Student: The target is a rhodanese domain-containing protein from the Parcubacteria group.

Target sequence: MNSRQAYLQLRTHLLDCNMMEVTPQRLKEEVEKGTSMSIVDLQDAHEYEHSHIPGAVNIEFEKFEVEYTDILRDKDQTIVLYGEYDELGKGSESASTLEAAGYTKVGRVVGGLMGWKEAGYPTDGGRES

Starting minibinder sequence: SEEEEELEEEIEELSQILEESEQLYEYLSRSLQHREDDVAAQGGNASSAARAAIRRSRANMQELLQFMQSLLAQREEVERRLRRARRRNNQ

A model of the two together, with the target as the first chain:
Amino acid sequence: MNSRQAYLQLRTHLLDCNMMEVTPQRLKEEVEKGTSMSIVDLQDAHEYEHSHIPGAVNIEFEKFEVEYTDILRDKDQTIVLYGEYDELGKGSESASTLEAAGYTKVGRVVGGLMGWKEAGYPTDGGRES
Amino acid sequence: SEEEEELEEEIEELSQILEESEQLYEYLSRSLQHREDDVAAQGGNASSAARAAIRRSRANMQELLQFMQSLLAQREEVERRLRRARRRNNQ
């Protein structure tokens, strides 16, 4: 394995280990309390429209570096990131971008959207054709 | 020469990886400091899981530091080989 590949493997592992985690139950509790937070859905727009955590805003992972500043304006607000079911690499890359820009409270939703559904919580989006 | 060009390319690649590693180290260090500050603000109320996460983060940063030290040693060795190749080709 060459040095570039070794670095990329290590980077992915370290970024993933570094993320704070929020369970679906804890997230639901914080939303019910009215905690000031942003829930960010990293799915592509079509997936977001179909199903997402209630109150989540969509910032597609592929566009995250370009779009986050216009959408996430409060750097002191709690931000929780999630994707469909596998956030390895994508969630942690997005979090590192936010933290380098001065966002102080960034975490991920354990299990993503699938974890939320498995916990039995409702989703929004449900735009039935 | 081809030998010199190959060695120069290798030095450039190692230097780029080192620069990226340093940026990653700085990010992880700031993130760790944040967690340490949060635990300190909680005093004795911080969870054992939060303290364990800090210990793991410190260990992970040592792993990155060791990787960076290995890259520095690799680059120094390639630089020595380049200097020798340049001396041979200038004769």

Tutor: All the structures and effects on binding discussed here are computed predictions, not laboratory measurements.

Student: The first step is E13A. Glu13, on the binder's first helix, forms a salt bridge with the target's Arg4. What happens without it?

Tutor: The design scores about level with the start, which remains the current lead. Ala13 has no lasting contact with the target, so the salt bridge appears to contribute little.

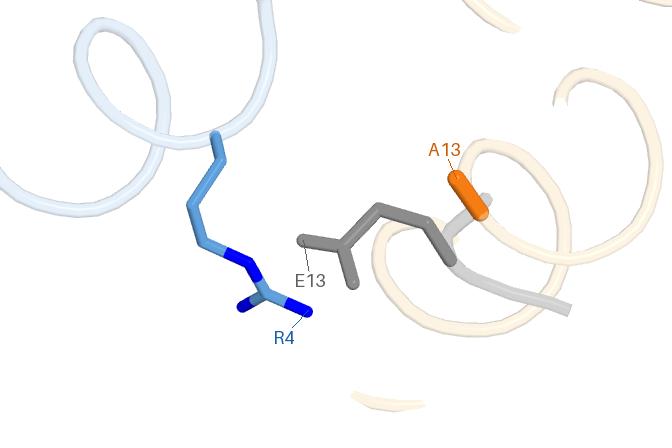
E13A is shown beside the target's Arg4, with the old side chain gray, the new one orange and target residues blue. These views use one predicted model apiece and draw its polar contacts as dashes; a bond that most other predictions lack is treated as absent in the text.

Student: What about E13Q, which trades that same partner of Arg4 for a neutral side chain of similar size?

Tutor: It also scores about the same, and Glu13 stays. Gln13 could in principle hydrogen-bond to the arginine, but it settles on no target residue.

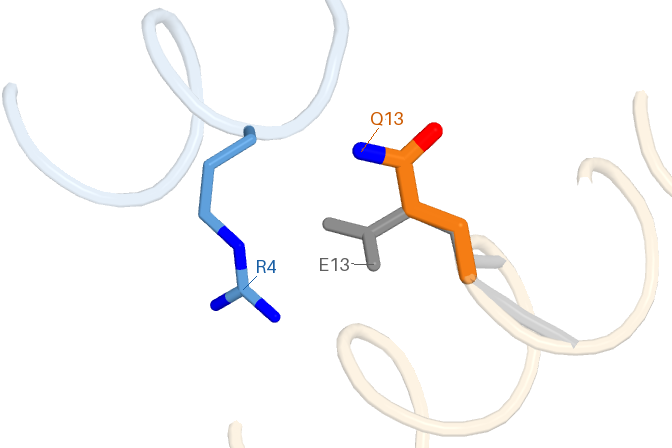
E13Q is shown with the target's Arg4, the old binder overlaid on the new pose.

Student: Farther along the first helix, His34 has no stable contact with the target. How does H34Y fare?

Tutor: It scores above the start and becomes the current lead. Tyr34 rests against the target's Met20, and its larger ring probably covers that nonpolar side chain better. Other contacts shift too: the binder's Gln23 and Leu24 engage the target's Glu99, while its Tyr27 loses a hydrogen bond there, and its Leu28 and Ser31 lose contacts with the target's Asn18.

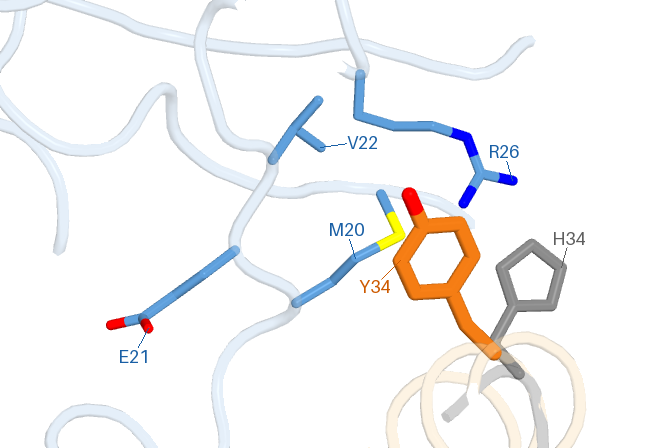
H34Y is shown with the target's Met20, Glu21, Val22 and Arg26, the old binder overlaid on the new pose.

Student: On the binder's second helix, Asn60 lies against the target's Leu14 and Asn18 and hydrogen-bonds to the latter. What does N60G do?

Tutor: That scores below the current lead and is dropped. Gly60 only grazes those residues, and the binder's Gln23 and Leu24 lose contacts with the target's Glu99. Losing the side chain is a likely cause, though glycine also tends to destabilize helices.

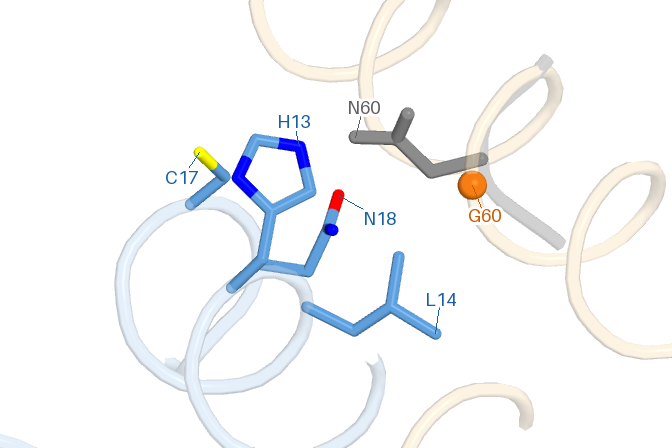
N60G is shown with the target's His13, Leu14, Cys17 and Asn18.

Student: The binder's Ser31 just brushes the target's Asn18 and Met20. What comes of lengthening it with S31Q?

Tutor: The result scores below the current lead, so serine stays. Gln31 hydrogen-bonds to the backbone of Met20, and the binder's Leu28 regains contact with Asn18. However, hydrogen bonds disappear between binder Asn60 and target Asn18, and between binder Gln23 and target Glu99. Fitting the longer side chain may cost more than its new bond supplies.

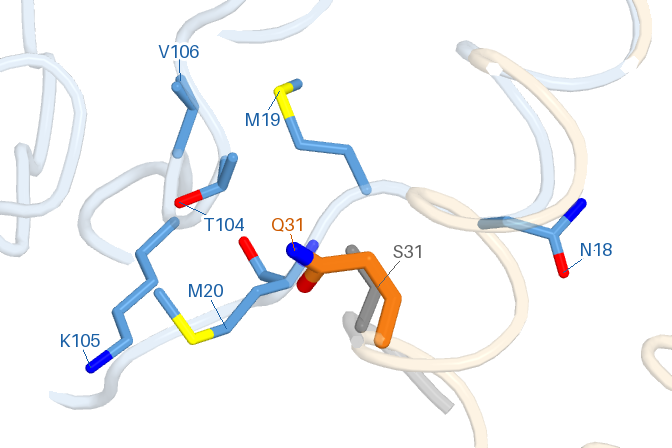
S31Q is shown with the target's Asn18 to Met20 and Thr104 to Val106.

Student: Ser57, on the binder's second helix, hydrogen-bonds to the target's Asn18. How does S57A compare?

Tutor: It scores above the current lead and is carried forward with H34Y. Ala57 bonds to Asn18 through its backbone, so the hydroxyl is dispensable. The binder's Leu28 and Arg35 now lean on Asn18, and Arg35 also bonds to the backbone of the target's Cys17. Alanine favors helices, which may help this region settle against the target's loop.

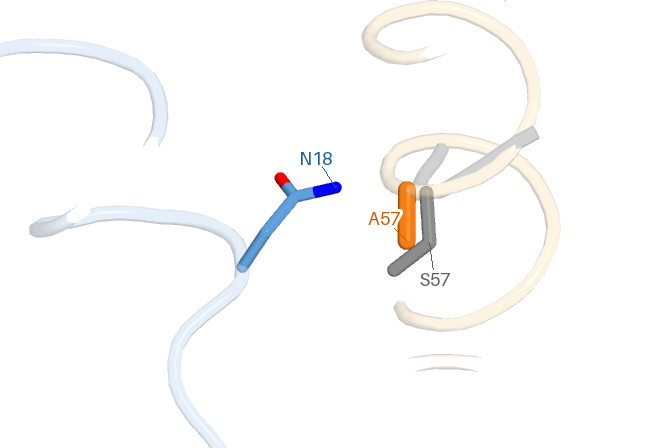
S57A is shown beside the target's Asn18.

Student: So the binder's Arg35 now touches the target's Asn18 and hydrogen-bonds to the backbone of Cys17 and Met19. What happens with R35N?

Tutor: This design scores far above the current lead and takes its place. Asn35 hydrogen-bonds to the target's backbone at Met19 and Glu21, and the neighboring Tyr34 gains contact with the target's Val22. Loops often leave backbone groups available, and a short amide that both donates and accepts hydrogen bonds plausibly fits them better than a long, flexible arginine. The gain comes even though binder Tyr27 loses a bond to target Val106, and binder Leu28 loses its packing against Asn18.

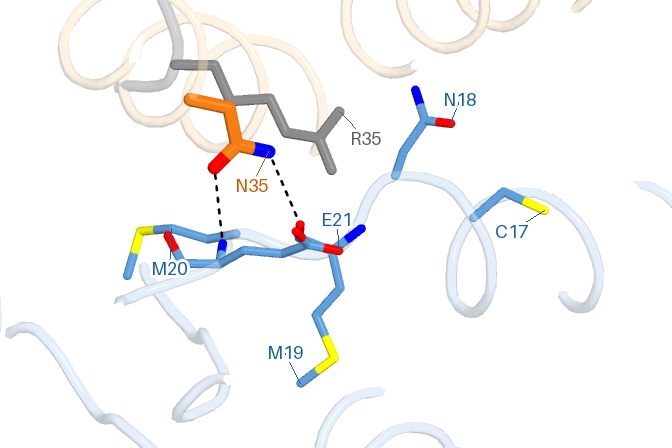
R35N is shown with the target's Cys17, Asn18, Met19, Met20 and Glu21.

Student: Leu24, on the binder's first helix, sits among the target's Tyr7, Arg11, Leu15 and Glu99. What does L24D give?

Tutor: It scores far below the current lead and is discarded. Asp24 makes a salt bridge with Arg11 and a hydrogen bond to Tyr7, but it gives up Leu15 and brings its negative charge close to Glu99. The new polar bonds probably cannot repay the repulsion, the lost nonpolar packing and the cost of drawing a charge out of water.

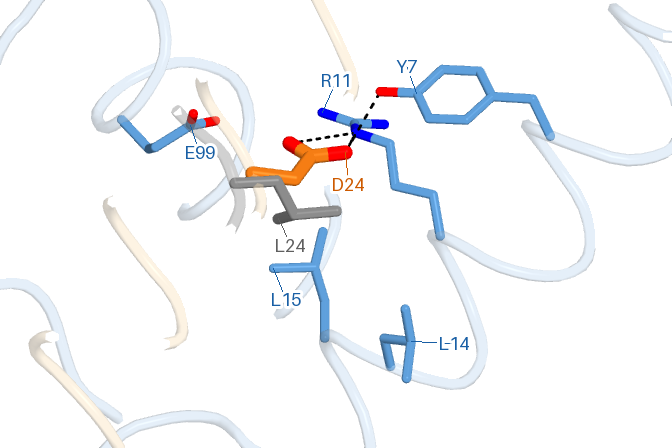
L24D is shown with the target's Tyr7, Arg11, Leu14, Leu15 and Glu99.

Student: On the second helix, the binder's Leu64 touches the target's Leu14. How about L64Y?

Tutor: That scores on a par with the current lead, which keeps its leucine. Tyr64 reaches the target's Leu10 as well as Leu14, and the first helix picks up some contacts, but the binder's Glu63 loses its hold on Leu10. These changes may offset one another.

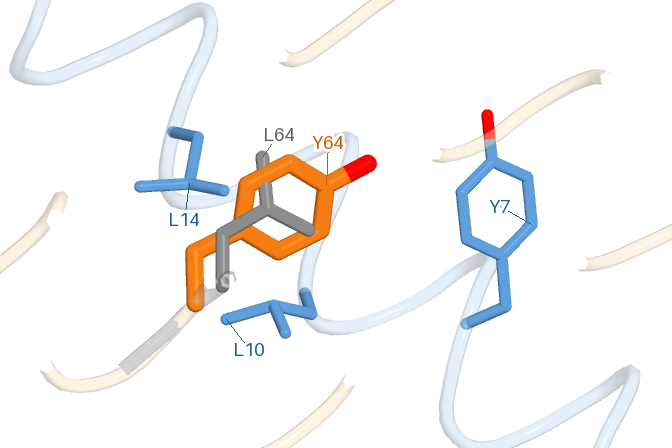
L64Y is shown with the target's Tyr7, Leu10 and Leu14.

Student: The binder's Glu20 forms a salt bridge with the target's Arg4, and meets the target's Tyr7 through packing and a backbone hydrogen bond. What does E20Q change?

Tutor: The two versions score about alike, so Glu20 remains. Gln20 keeps the Tyr7 contacts and hydrogen-bonds to Arg4, although the binder's Leu24 slips off Tyr7. A neutral polar partner seems to serve Arg4 about as well as a charged one.

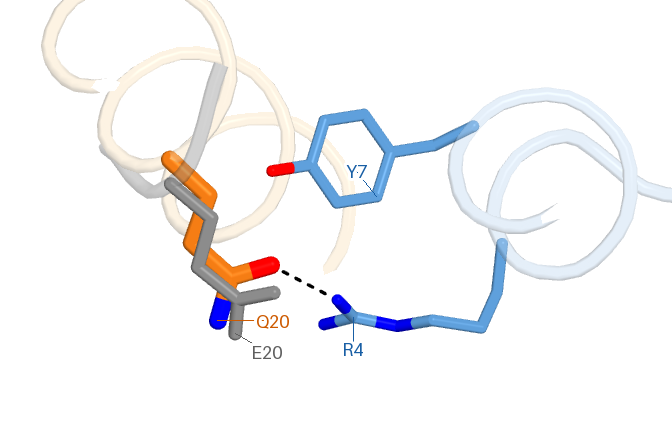
E20Q is shown with the target's Arg4 and Tyr7.

Student: The binder's Tyr27 nestles against the target's Leu15, Glu99, Tyr103, Thr104 and Val106. What if Y27F removes its hydroxyl?

Tutor: It scores level with the current lead and is not adopted. Phe27 holds all those contacts except Tyr103, suggesting that the ring does most of the work.

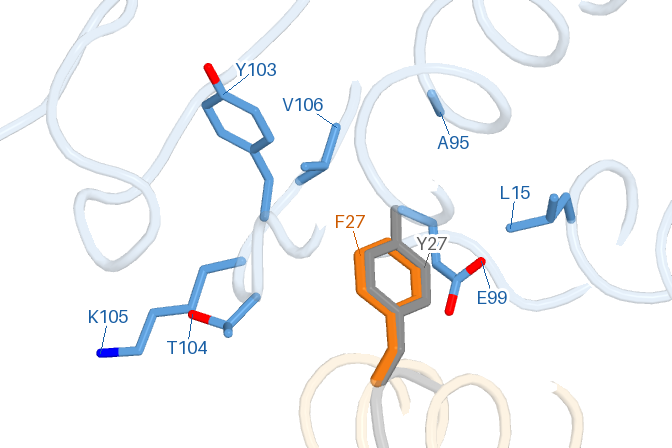
Y27F is shown with target residues including Leu15, Glu99, Tyr103, Thr104 and Val106.

Student: The next step is N35D, at the binder's asparagine that bonds to the target's backbone at Met19 and Glu21. How does it do?

Tutor: It scores below the current lead, so Asn35 is retained. Asp35 loses those hydrogen bonds and only skims the target's Met20 and Glu21. Aspartate has nearly the same shape, but unlike asparagine or arginine it cannot donate a side-chain hydrogen bond, which may explain the drop. Its charge may also sit poorly near Glu21.

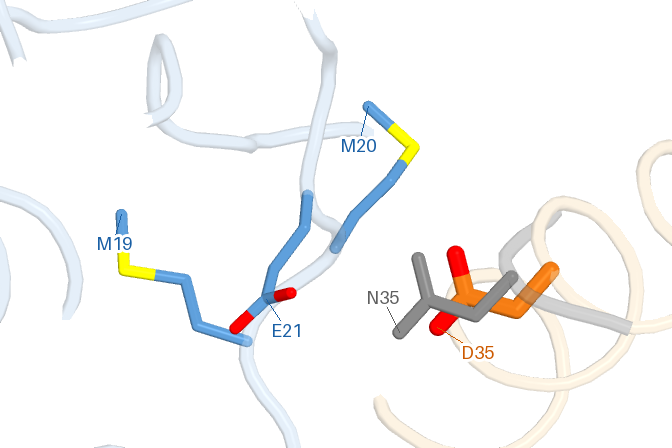
N35D is shown with the target's Met19, Met20 and Glu21.

Student: The binder's Arg30 lies along the target's Thr104 and hydrogen-bonds to its backbone. What follows from R30I?

Tutor: The design scores much the same, and the current lead stands. Ile30 makes only glancing contact with the target's Met20, Thr104 and Lys105, so the arginine's bond appears nonessential.

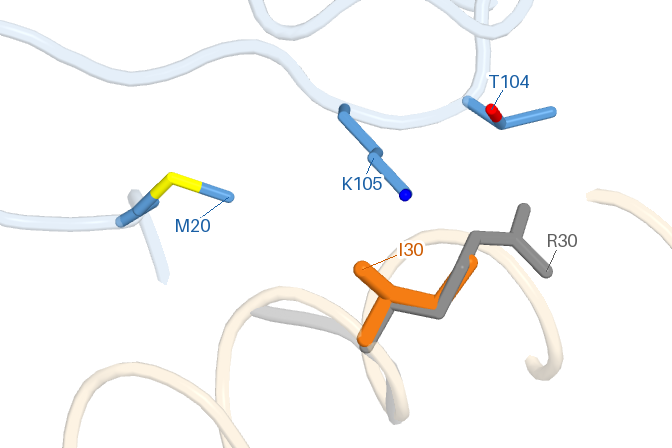
R30I is shown with the target's Met20, Thr104 and Lys105.

Student: Phe67, on the binder's second helix, covers the target's Ala6, Tyr7 and Leu10. What about F67L?

Tutor: It scores about even with the current lead, and Phe67 stays. Leu67 keeps Tyr7 and Leu10 but loses Ala6, while the binder's Leu64 gains contact with Leu10. A smaller nonpolar side chain seems adequate for this patch.

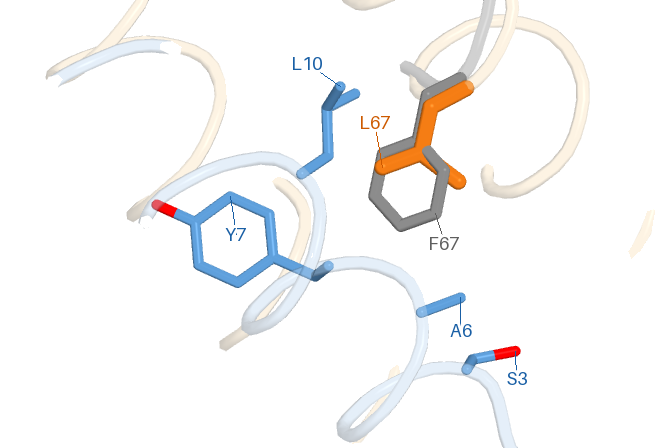
F67L is shown with the target's Ser3, Ala6, Tyr7 and Leu10.

Student: A turn farther on, the binder's Leu71 scarcely reaches the target's Ser3. How does L71H turn out?

Tutor: It scores neither clearly above nor below the current lead and is left behind. His71 hydrogen-bonds to Ser3, but the binder's Gln74 stops doing so, which looks like a simple exchange of partners.

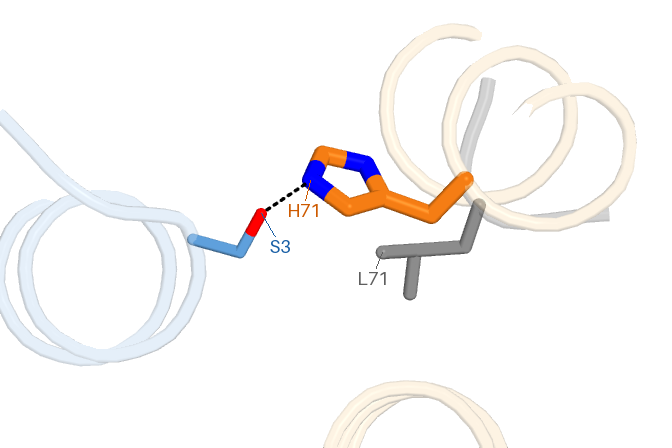
L71H is shown beside the target's Ser3.

Student: Back on the first helix, the binder's Asp38 has a salt bridge with the target's Arg26. What does D38E do?

Tutor: The edit scores level with the current lead, so Asp38 remains. Glu38 keeps the bridge and also rests against Arg26, but the added contact brings no evident predicted benefit.

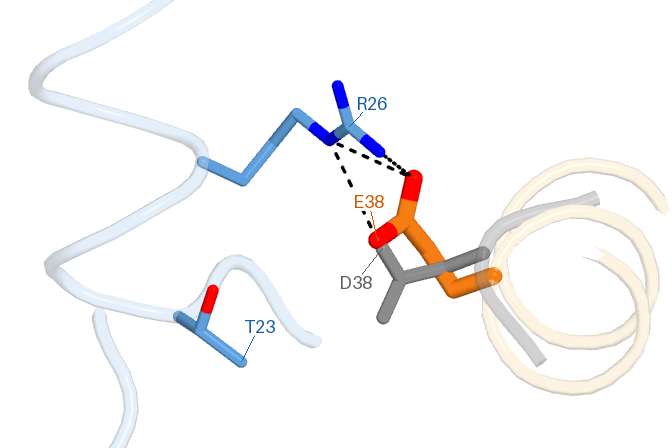
D38E is shown with the target's Thr23 and Arg26.

Student: And D38N, which removes the binder's charge from that pairing with Arg26?

Tutor: That too scores about the same and is not kept. Asn38 hydrogen-bonds to Arg26 instead. With aspartate, glutamate and asparagine faring alike, neither charge nor exact length seems decisive here.

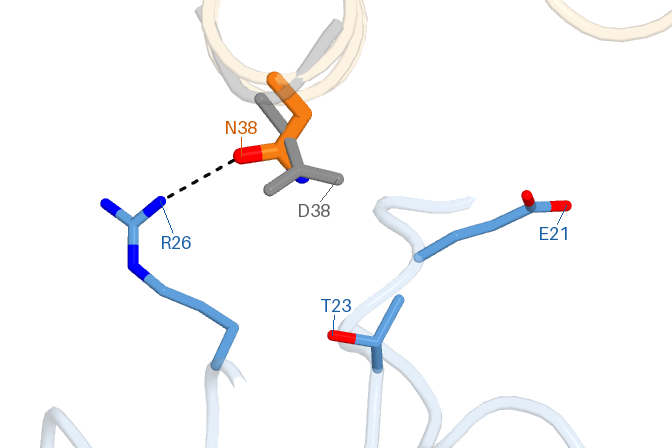
D38N is shown with the target's Glu21, Thr23 and Arg26.

Student: Which design comes out best overall?

Tutor: The one carrying H34Y, S57A and R35N. It scores far above the start, and its interface is predicted with confidence.

Final sequence: SEEEEELEEEIEELSQILEESEQLYEYLSRSLQYNEDDVAAQGGNASSAARAAIRRARANMQELLQFMQSLLAQREEVERRLRRARRRNNQ

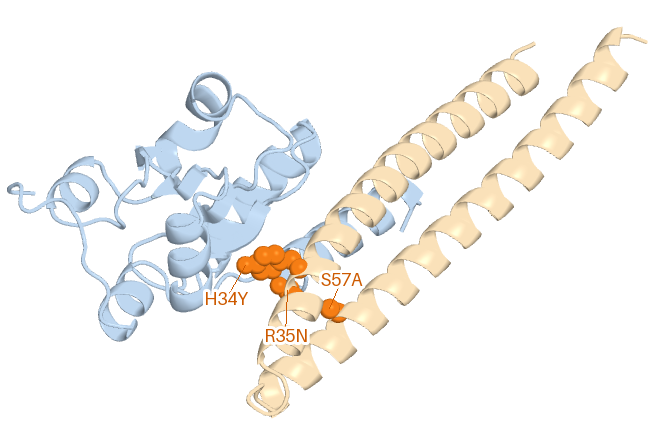
The final complex is shown with the target pale blue, the binder pale orange and the side chains that differ from the start as orange spheres.

Student: What does this target want from a binder, then?

Tutor: The predictions favor a close fit to the target's loop from Asn18 to Val22. On the binder, that means tyrosine at 34 to cover Met20 and Val22, asparagine at 35 to bond with the loop's backbone, and alanine at 57 and asparagine at 60 to meet Asn18. At binder position 31, the small serine is preferred to glutamine.

They also favor nonpolar packing against the target's helices, most clearly from the binder's Leu24 among the target's Tyr7, Arg11, Leu15 and Glu99. Either tyrosine or phenylalanine serves at binder position 27, and leucine or an aromatic ring at 64 and 67. The binder's charges at 13, 20, 30 and 38 each appear replaceable, though they are only changed one at a time.

The predictions disfavor aspartate at binder position 24 above all, along with aspartate at 35 and glycine at 60. As L24D and S31Q suggest, a new salt bridge or hydrogen bond has to be weighed against the contacts it displaces.